# Fitting a minibinder to phosphoenolpyruvate–glycerone phosphotransferase

The surface that this 79-residue minibinder covers on phosphoenolpyruvate–glycerone phosphotransferase is a largely hydrophobic patch of helices, bordered by a short polar loop and a charged C-terminal tail. The structures here, and every gain, loss or tie in binding, are computed estimates rather than measurements.

Target sequence: MSQTVGIVLVSHSAGMAAGLRDLLAQIGSDAVPVIAAGGTDDGRIGTSYDLVLGAVGAADRGAGVLVLADLGSSVLTVRTVLEDHPRSDVVLVDAPFVEGAVAAAVTASFGADLRAVVTAAEEARDVRKF

Starting binder: NNSLKIKKIVIFEIKDLDKAYVALILKNGNVLVMLMKKGKGLEVLKRAAREKGVEVIVREVESEEEAVRGVREVIEKYR

Structure prediction before any mutation:
């Protein structure tokens, strides 16, 4: 039943992660879980191991989870979480934060599997705006 | 189908560039335009959308300028 790829948005800023989640909610299917994990537990700029770990769990509906991060230290936090809790169906994708998230949400909305959603997001790296 | 917000997709694939303009026509009347590589991700998107009953129109254009004109026409048509 819940076979839709989930999306986790990790950012140094709670507002940035939430804003991108809200954008994706207006484009993608309501069936696609999009969980924002931005800022620290106390609302400061930074990342939170516990927020990231919780977001992965909340996004997981049985079809895997794609994770996007905005900056290098967000990437490091996600990598640490995934090293501590290894799963073959949770993938941190090296993609532009906004463009990758949109490609992922659109593709997931049509029921594509994790591999396909990851590919769509990763390929955003290869597209110049100009 | 009731959870889908996209009703139609018009794709302008630029000849001799590895780039496409993808116009997402939403049920609420808004049009979002995204750029995609002419790669596996775009082909999966086309197939997955069609399997969900979403109309996908693909047009090959000769230049980025033609793609932009096509996108503008889509925006005007579906406003």
């Amino acid at each position: 039943m819940s076979q839709t790829v989930g999306i986790v948005l990790v950012s140094h800023s709670a507002g940035m992660a939430a804003g991108l989640r809200d954008l994706l909610a207006q484009i993608g299917s309501d069936a696609v879980p999009v969980i924002a994990a931005g800022g620290t537990d106390d609302g400061r700029i930074g990342t939170s191991y516990d927020l990231v770990l919780g977001a992965v769990g909340a996004a997981d509906r049985g079809a895997g989870v794609l994770v996007l991060a905005d900056l290098g230290s967000s990437v490091l936090t996600v990598r640490t979480v995934l090293e501590d809790h290894p799963r073959s169906d949770v993938v941190l994708v090296d993609a532009p934060f906004v463009e990758g998230a949109v490609a992922a949400a659109v593709t997931a909305s049509f029921g594509a599997d994790l591999r396909a959603v990851v590919t769509a997001a990763e390929e955003a790296r290869d597209v110049r705006k100009f | 189908n009731n959870s889908l917000k996209i009703k139609k997709i018009v794709i302008f694939e630029i000849k001799d560039l590895d780039k496409a303009y993808v116009a997402l026509i939403l049920k609420n009347g808004n049009v979002l335009v995204m750029l995609m590589k002419k790669g596996k991700g775009l082909e999966v998107l086309k197939r997955a959308a069609r399997e969900k009953g979403v109309e996908v129109i693909v047009r090959e254009v000769e230049s980025e300028e033609e793609a932009v004109r096509g996108v503008r026409e889509v925006i005007e048509k579906y406003r």

Mutations are always in the binder. Each mutant is built on the incumbent, the best design so far, and compared with it. Because mutations come in pairs, neither partner alone can take the credit or blame.

## Around the target's Phe110

What does Leu4→Tyr + Val54→Ser do? Leu4, in the N-terminal loop, rests on the target's Ser109 and Phe110, while Val54, in another loop, grazes Phe110. Predicted binding is reduced. Tyr4 only skims Ser109 and Phe110, Ser54 stays marginal, and the binder's Ser3 loses a hydrogen bond to the target's Ser29. Leucine probably fits this spot better than a rigid ring.

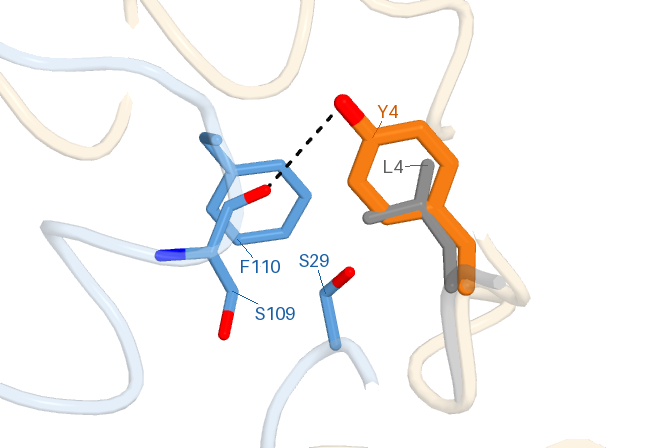
Leu4→Tyr near target Ser29, Ser109 and Phe110, with the old side chain gray, the new one orange and the target's residues blue. In every panel, a dashed line is a polar contact in that particular model; a bond that most other predictions lack is treated as absent in the text.

How does Asn1→Asp + Ala48→Lys fare? Asn1 has no lasting contact, and Ala48, on helix 1, touches the target's Phe110. Predicted affinity rises, and this mutant becomes the incumbent. Asp1 is also free of the target, but Lys48 reaches Ala112 as well as Phe110. Lysine's long hydrocarbon stem may cover more surface while leaving its charge in water.

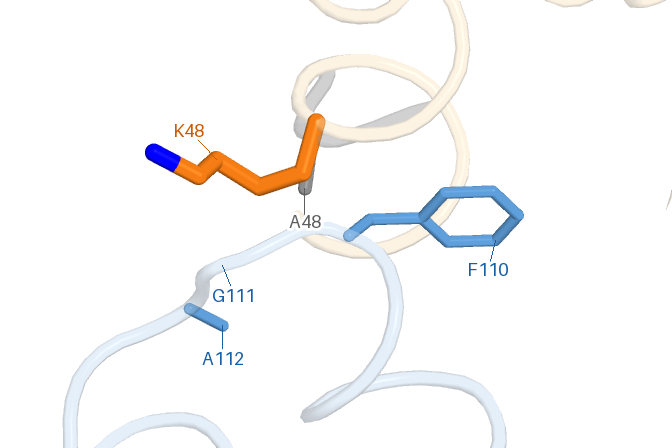
Ala48→Lys with target Phe110, Gly111 and Ala112.

What happens with Met34→Leu + Ala49→Asp? Met34, on strand 3, lies against the target's Val102 and Ala103, and Ala49, on helix 1, against Phe110. Predicted affinity falls sharply. The binder shifts, Leu34 keeps only Val102, Asp49 leaves the target, and the N-terminal loop loses hydrogen bonds. A carboxylate is probably unwelcome beside the aromatic ring, and leucine lacks methionine's reach.

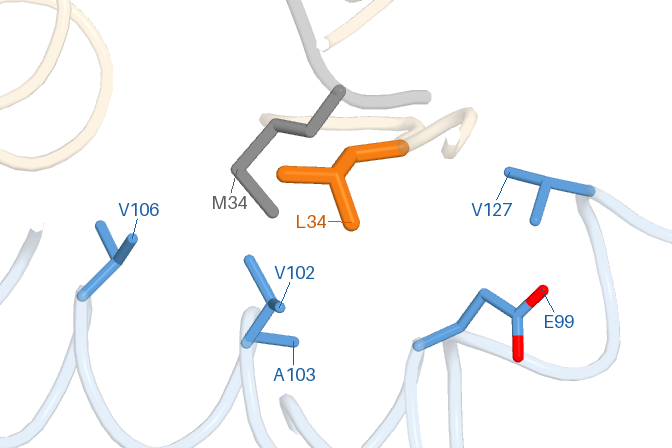
Met34→Leu with target Glu99, Val102, Ala103, Val106 and Val127.

And Leu45→Tyr + Val54→Ile? Leu45, on helix 1, meets the target's Val106, and Val54 brushes Phe110. The pair is predicted to diminish binding. Tyr45 adds Thr107, Phe110 and a hydrogen bond to the Ala103 backbone, and Ile54 settles on Phe110, but the binder's Leu4 loses that ring. The extra bulk may crowd out existing packing.

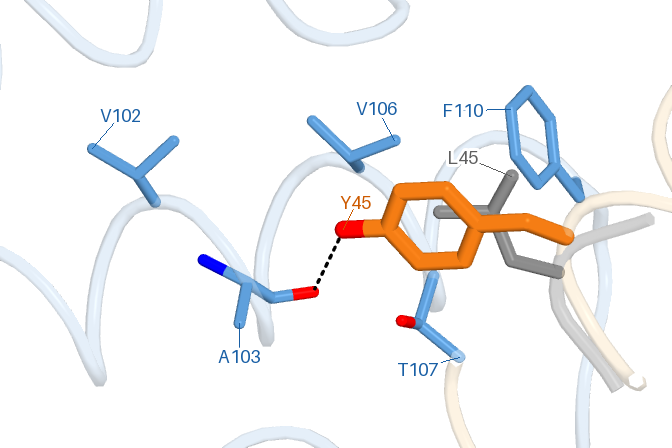
Leu45→Tyr with target Val102, Ala103, Val106, Thr107 and Phe110.

## Helix 1 and the sheet

What follows from Lys19→Arg + Gly41→Leu? Lys19, on strand 2, touches the target's Val127 and hydrogen-bonds to the Arg128 backbone. Gly41, on helix 1, bonds through its own backbone to the target's Glu123. Predicted binding is greatly reduced. Arg19 holds no steady contact, and Leu41 meets Ala116, Thr119 and Ala120 but loses the Glu123 bond. Leucine may wedge the helices apart.

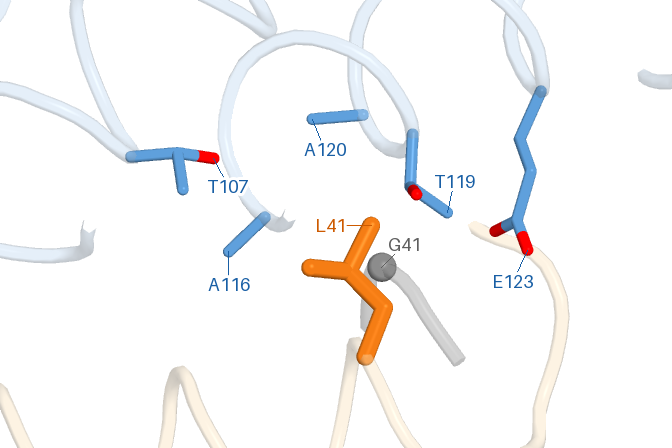
Gly41→Leu with target Thr107, Ala116, Thr119, Ala120 and Glu123.

What about Leu45→Phe + Ala49→Val? These helix 1 neighbours sit on the target's Val106 and Phe110, respectively. Predicted affinity falls. Phe45 spans Val106, Thr107 and Phe110, and Val49 keeps Phe110, yet the binder's Ile6 loses Val106 and its Leu35 loses Lys129. As with tyrosine at 45, a larger side chain seems to gain contacts at others' expense.

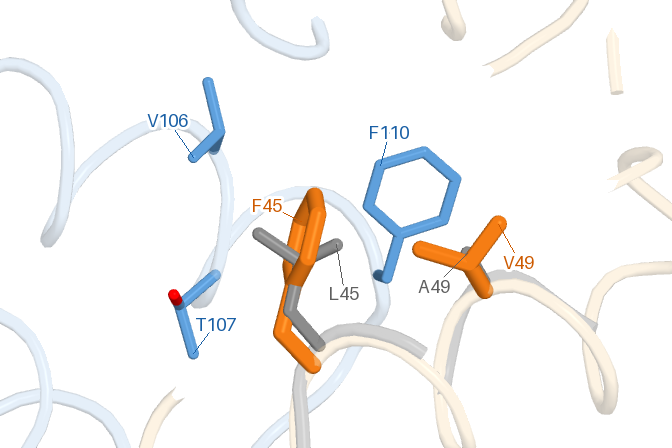
Leu45→Phe + Ala49→Val with target Val106, Thr107 and Phe110.

How does the interface respond to Leu32→Arg + Lys37→Ser? Leu32, on strand 3, covers the target's Ile27. Lys37, in a loop, lies along the target's Glu123 and Asp126 and forms a salt bridge with the latter. Predicted binding drops steeply, and no reliable bound arrangement emerges. Plausibly, arginine brings charge to a greasy site while serine is too short to replace lysine's packing.

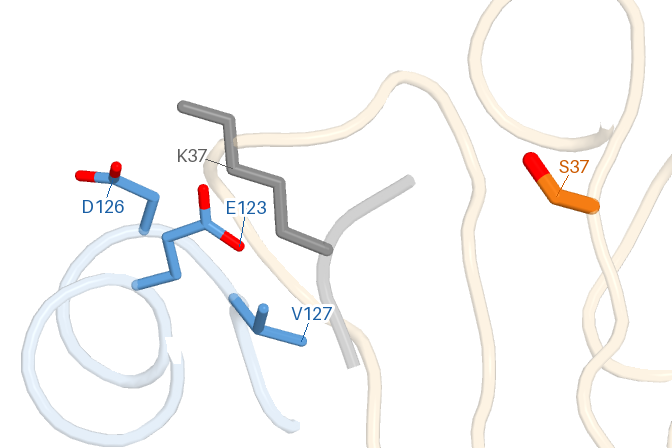
Lys37→Ser, laid onto the incumbent's pose, with target Glu123, Asp126 and Val127.

And Leu32→Trp + Lys37→His? The starting contacts are the same: Leu32 on the target's Ile27, Lys37 on Glu123 and Asp126. Predicted binding is essentially unchanged, so the incumbent stays. Trp32 keeps Ile27 and adds Leu23, while His37 touches both acids without a salt bridge. That bridge appears dispensable, unless the larger hydrophobe at 32 offsets its loss.

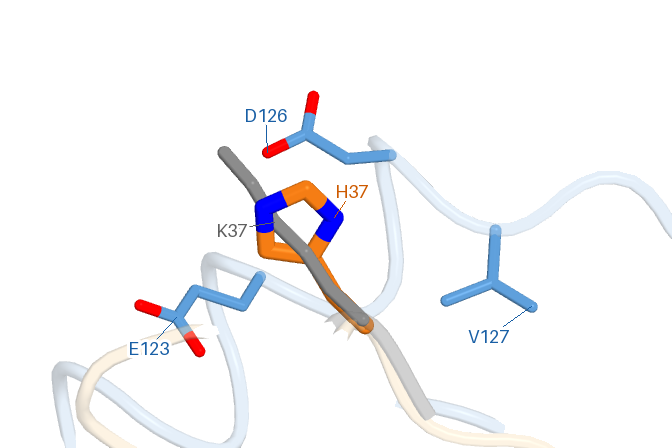
Lys37→His with target Glu123, Asp126 and Val127.

What comes of Leu35→Tyr + Leu42→Val? Leu35, on strand 3, contacts the target's Val127 and Lys129, and Leu42, on helix 1, hardly reaches Glu123. Predicted affinity holds about level. Both replacements keep the same partners, which suggests room for a ring beside the target's tail.

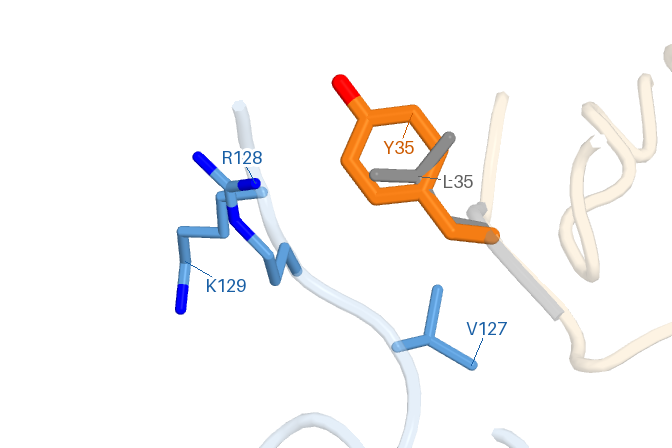
Leu35→Tyr with target Val127, Arg128 and Lys129.

## The N-terminal loop and the margins

What is the effect of Ser3→Glu + Lys19→Glu? Ser3 hydrogen-bonds to the target's Ser29 and the Asp30 backbone, while Lys19 holds Val127 and the Arg128 backbone. The pair is predicted to diminish binding severely. Glu19 gains a salt bridge with Arg128, but the old hydrogen bonds vanish and Glu3 sits close to Asp30. Lost bonds and repulsion between the two acids likely outweigh the new bridge.

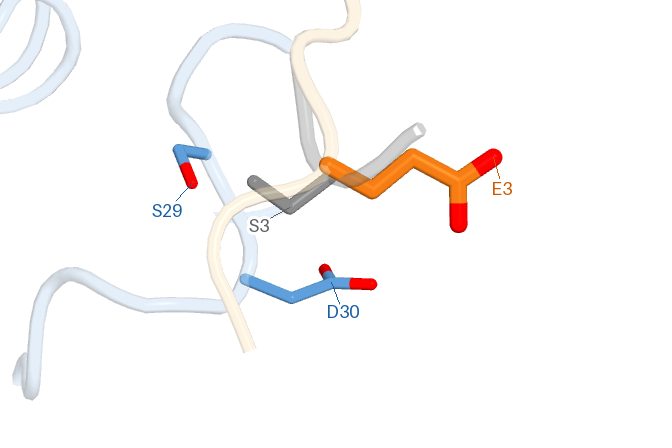
Ser3→Glu with target Ser29 and Asp30.

How does Lys5→Asp + Leu42→His compare? Lys5 hydrogen-bonds to the backbone of the target's Ala25 and Gly28, touches Gln26 and pairs with Asp30. Leu42 is only just within reach of Glu123. Predicted affinity falls a long way. Asp5 retains only Gln26, neighbouring Ser3 loses bonds too, and His42 remains peripheral. The likelier cause is aspartate, which cannot donate to backbone carbonyls and is repelled by another acid.

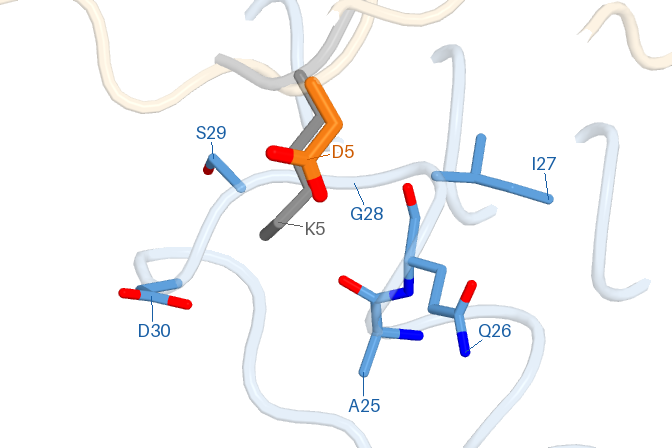
Lys5→Asp with the target stretch from Ala25 to Asp30.

What does Met36→Leu + Ala49→Leu bring? Met36, on strand 3, grazes the target's Val127, and Ala49 abuts Phe110. Predicted binding is much reduced, and the binder cannot be placed with confidence. No contacts can be read, but all three replacements of Ala49 so far belong to losing mutants, suggesting little room beyond a methyl group.

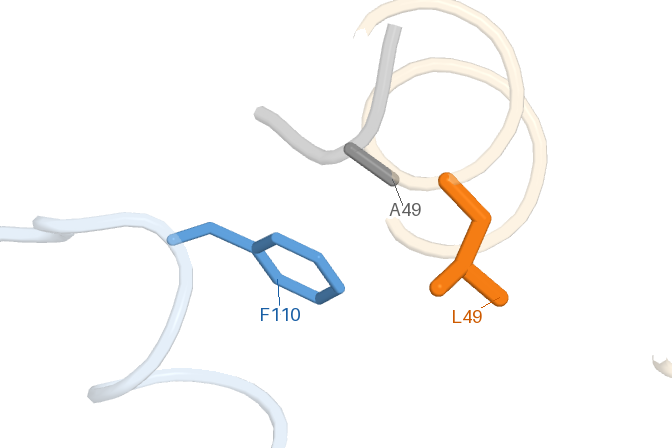
Ala49→Leu with target Phe110.

And Ala23→Val + Lys40→Glu? Ala23, on strand 2, makes no stable contact, while Lys40, on helix 1, bonds through its backbone to the target's Glu123. Predicted affinity stays about the same. Val23 remains clear of the target and Glu40 keeps the bond. The charge reversal is probably tolerated because this contact uses the main chain.

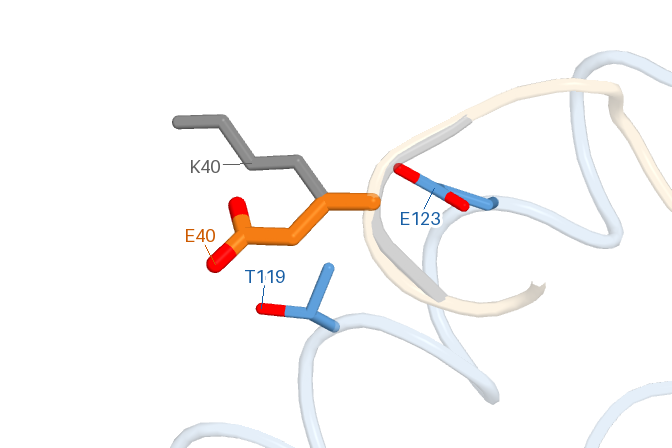
Lys40→Glu with target Thr119 and Glu123.

## The hydrophobic patch and its rim

What happens with Leu32→Phe + Gly41→Ala? Leu32 touches the target's Ile27, and the Gly41 backbone bonds to Glu123. Predicted binding is improved, making this mutant the incumbent. Phe32 bridges Ile27 and Val102, while Ala41 reaches Ala120 and keeps the Glu123 bond that leucine lost. The binder's Leu24 also gains Val106 and its Leu45 gains Phe110, though its Ile6 leaves Val106. Both mutations seem to fill small gaps, and alanine also favors a helix.

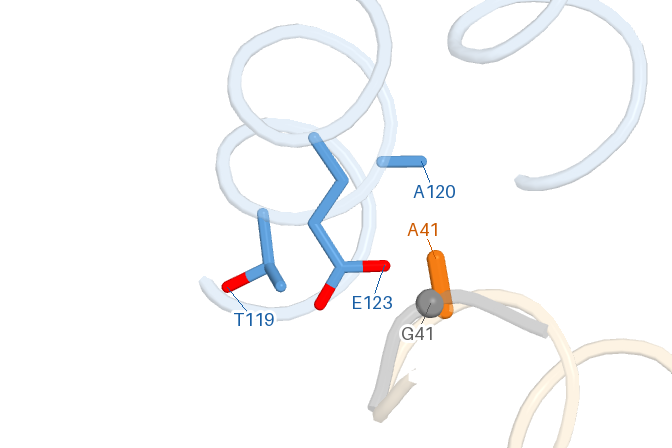
Gly41→Ala with target Thr119, Ala120 and Glu123.

How does Ile6→Leu + Ile9→Gln fare? Ile6, in the N-terminal loop, and Ile9, on strand 1, both press on the target's Phe110. Predicted affinity falls. Leu6 keeps the ring but Gln9 scarcely meets it, and the binder's Lys5 loses its packing on Gln26 and Ile27. A polar amide is probably a poor cover for phenylalanine, and the altered branching at 6 may disturb the loop.

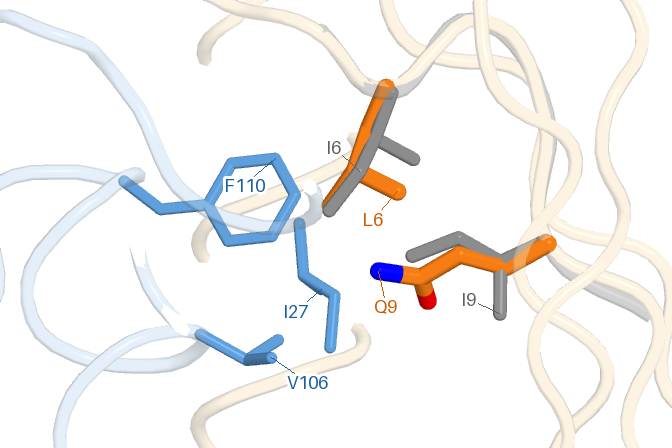
Ile6→Leu + Ile9→Gln with target Ile27, Val106 and Phe110.

What about Leu45→Val + Glu64→Arg? Leu45 now contacts the target's Val106 and Phe110, and Glu64, on helix 2, brushes Lys129. Predicted binding is effectively unchanged, and the incumbent is kept. Val45 trades Val106 for Thr107 while holding Phe110, and Arg64 merely skims Phe130. Position 45 seems to accept a smaller aliphatic group more readily than a ring.

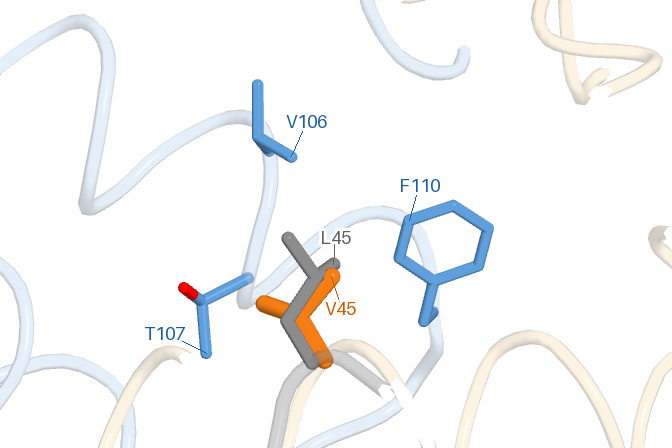
Leu45→Val with target Val106, Thr107 and Phe110.

What follows from Leu26→Ala + Met36→Glu? Leu26, on strand 2, lightly touches the target's Gln26 and Ile27, as Met36 does Val127. Predicted binding is sharply reduced. Ala26 loses touch, Glu36 grazes Ala103 and Val127, and the binder's Met34 slides from Val102 and Ala103 to Val106. Such faint original contacts hardly explain the loss, so these residues may instead support the sheet and its packing.

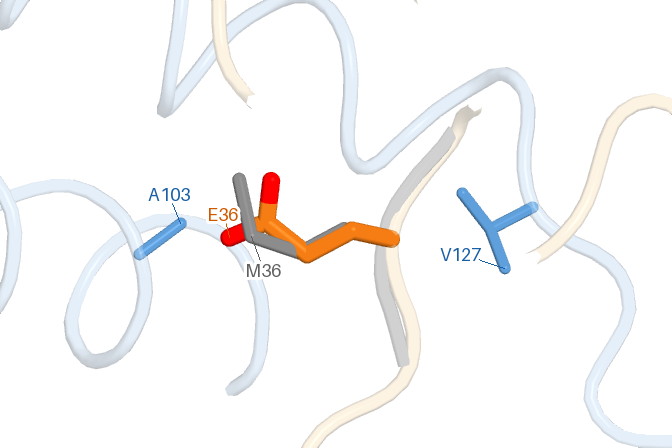
Met36→Glu with target Ala103 and Val127.

How does the interface respond to Phe32→Trp + Lys40→Tyr? Phe32 spans the target's Ile27 and Val102, and the Lys40 backbone bonds to Glu123. The pair is predicted to diminish binding. Trp32 meets Leu23, Gln26 and Ile27 but not Val102, and the binder's Met34 loses Val102 and Ala103. Tyr40 lies on Arg115, Ala116 and Thr119 without the Glu123 bond. Tryptophan's earlier tie with leucine fits the idea that phenylalanine is the better size.

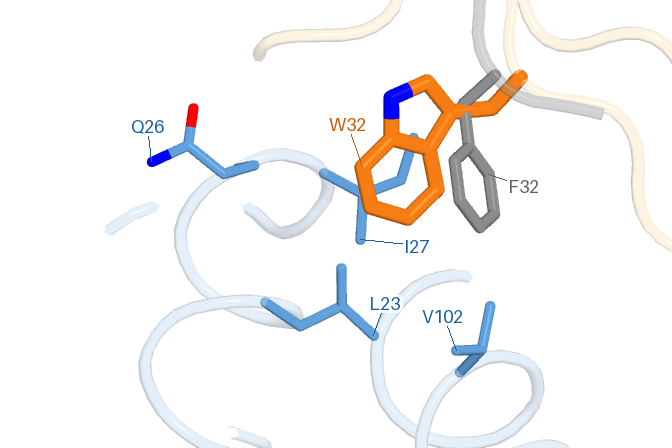
Phe32→Trp with target Leu23, Gln26, Ile27 and Val102.

And Leu4→Lys + Lys48→Arg? Leu4 sits on the target's Ser109 and Phe110, and Lys48 on Phe110 and Ala112. Predicted affinity falls. Lys4 has no lasting contact, while Arg48 keeps Phe110 and exchanges Ala112 for hydrogen bonds to the Phe110 and Gly111 backbone. These exposed bonds probably do not repay the lost packing, which tyrosine at 4 also gave up.

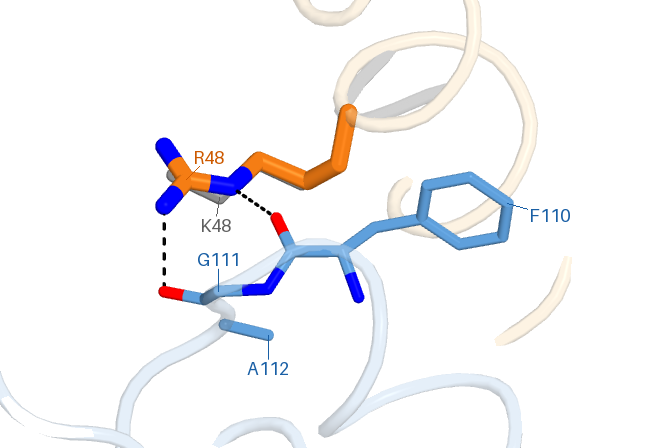
Lys48→Arg with target Phe110, Gly111 and Ala112.

## What this surface asks of a binder

The best design carries Asn1→Asp + Leu32→Phe + Gly41→Ala + Ala48→Lys. It is predicted to bind better than the start, with a confidently modelled interface.

Final binder: DNSLKIKKIVIFEIKDLDKAYVALILKNGNVFVMLMKKGKALEVLKRKAREKGVEVIVREVESEEEAVRGVREVIEKYR

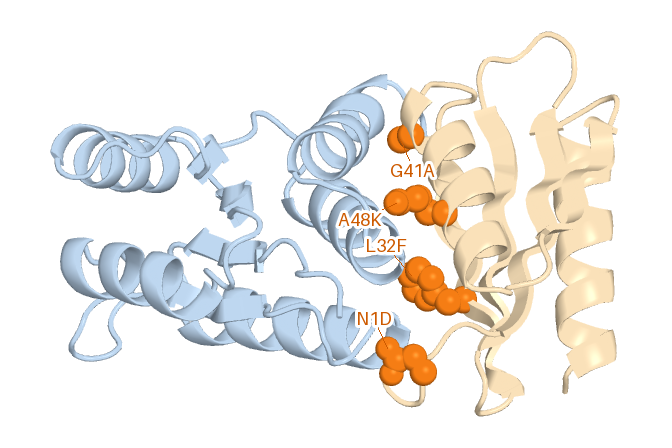
The whole final complex, with the target pale blue, the binder pale orange and the side chains that differ from the start as orange spheres.

The predictions favor a snug, nonpolar collar around the target's Phe110, made of the binder's Leu4, Ile6, Ile9, Val54, a small Ala49, the stem of Lys48 and leucine or valine at 45. Alongside it, they favor phenylalanine at binder position 32 and methionine at 34 over the target's Ile27, Val102 and Ala103. The binder's Leu26 and Met36 appear worth keeping despite their faint contacts.

At the edges, they favor the binder's Ser3 and Lys5 against the target loop around Asp30, and its Lys19 against the Arg128 backbone. Alanine at 41 adds packing while preserving the bond to the target's Glu123. There is some latitude elsewhere in the binder, where tyrosine at 35, histidine at 37 and glutamate at 40 each appear in mutants with unchanged predicted binding.

Within the limits of paired mutations, the predictions argue against acids facing the target's Asp30, charge at binder positions 4, 32 or 36, rings at 45, and anything larger than alanine at 41 or 49. Added contacts tend to help in the models only when the existing packing and backbone hydrogen bonds largely survive.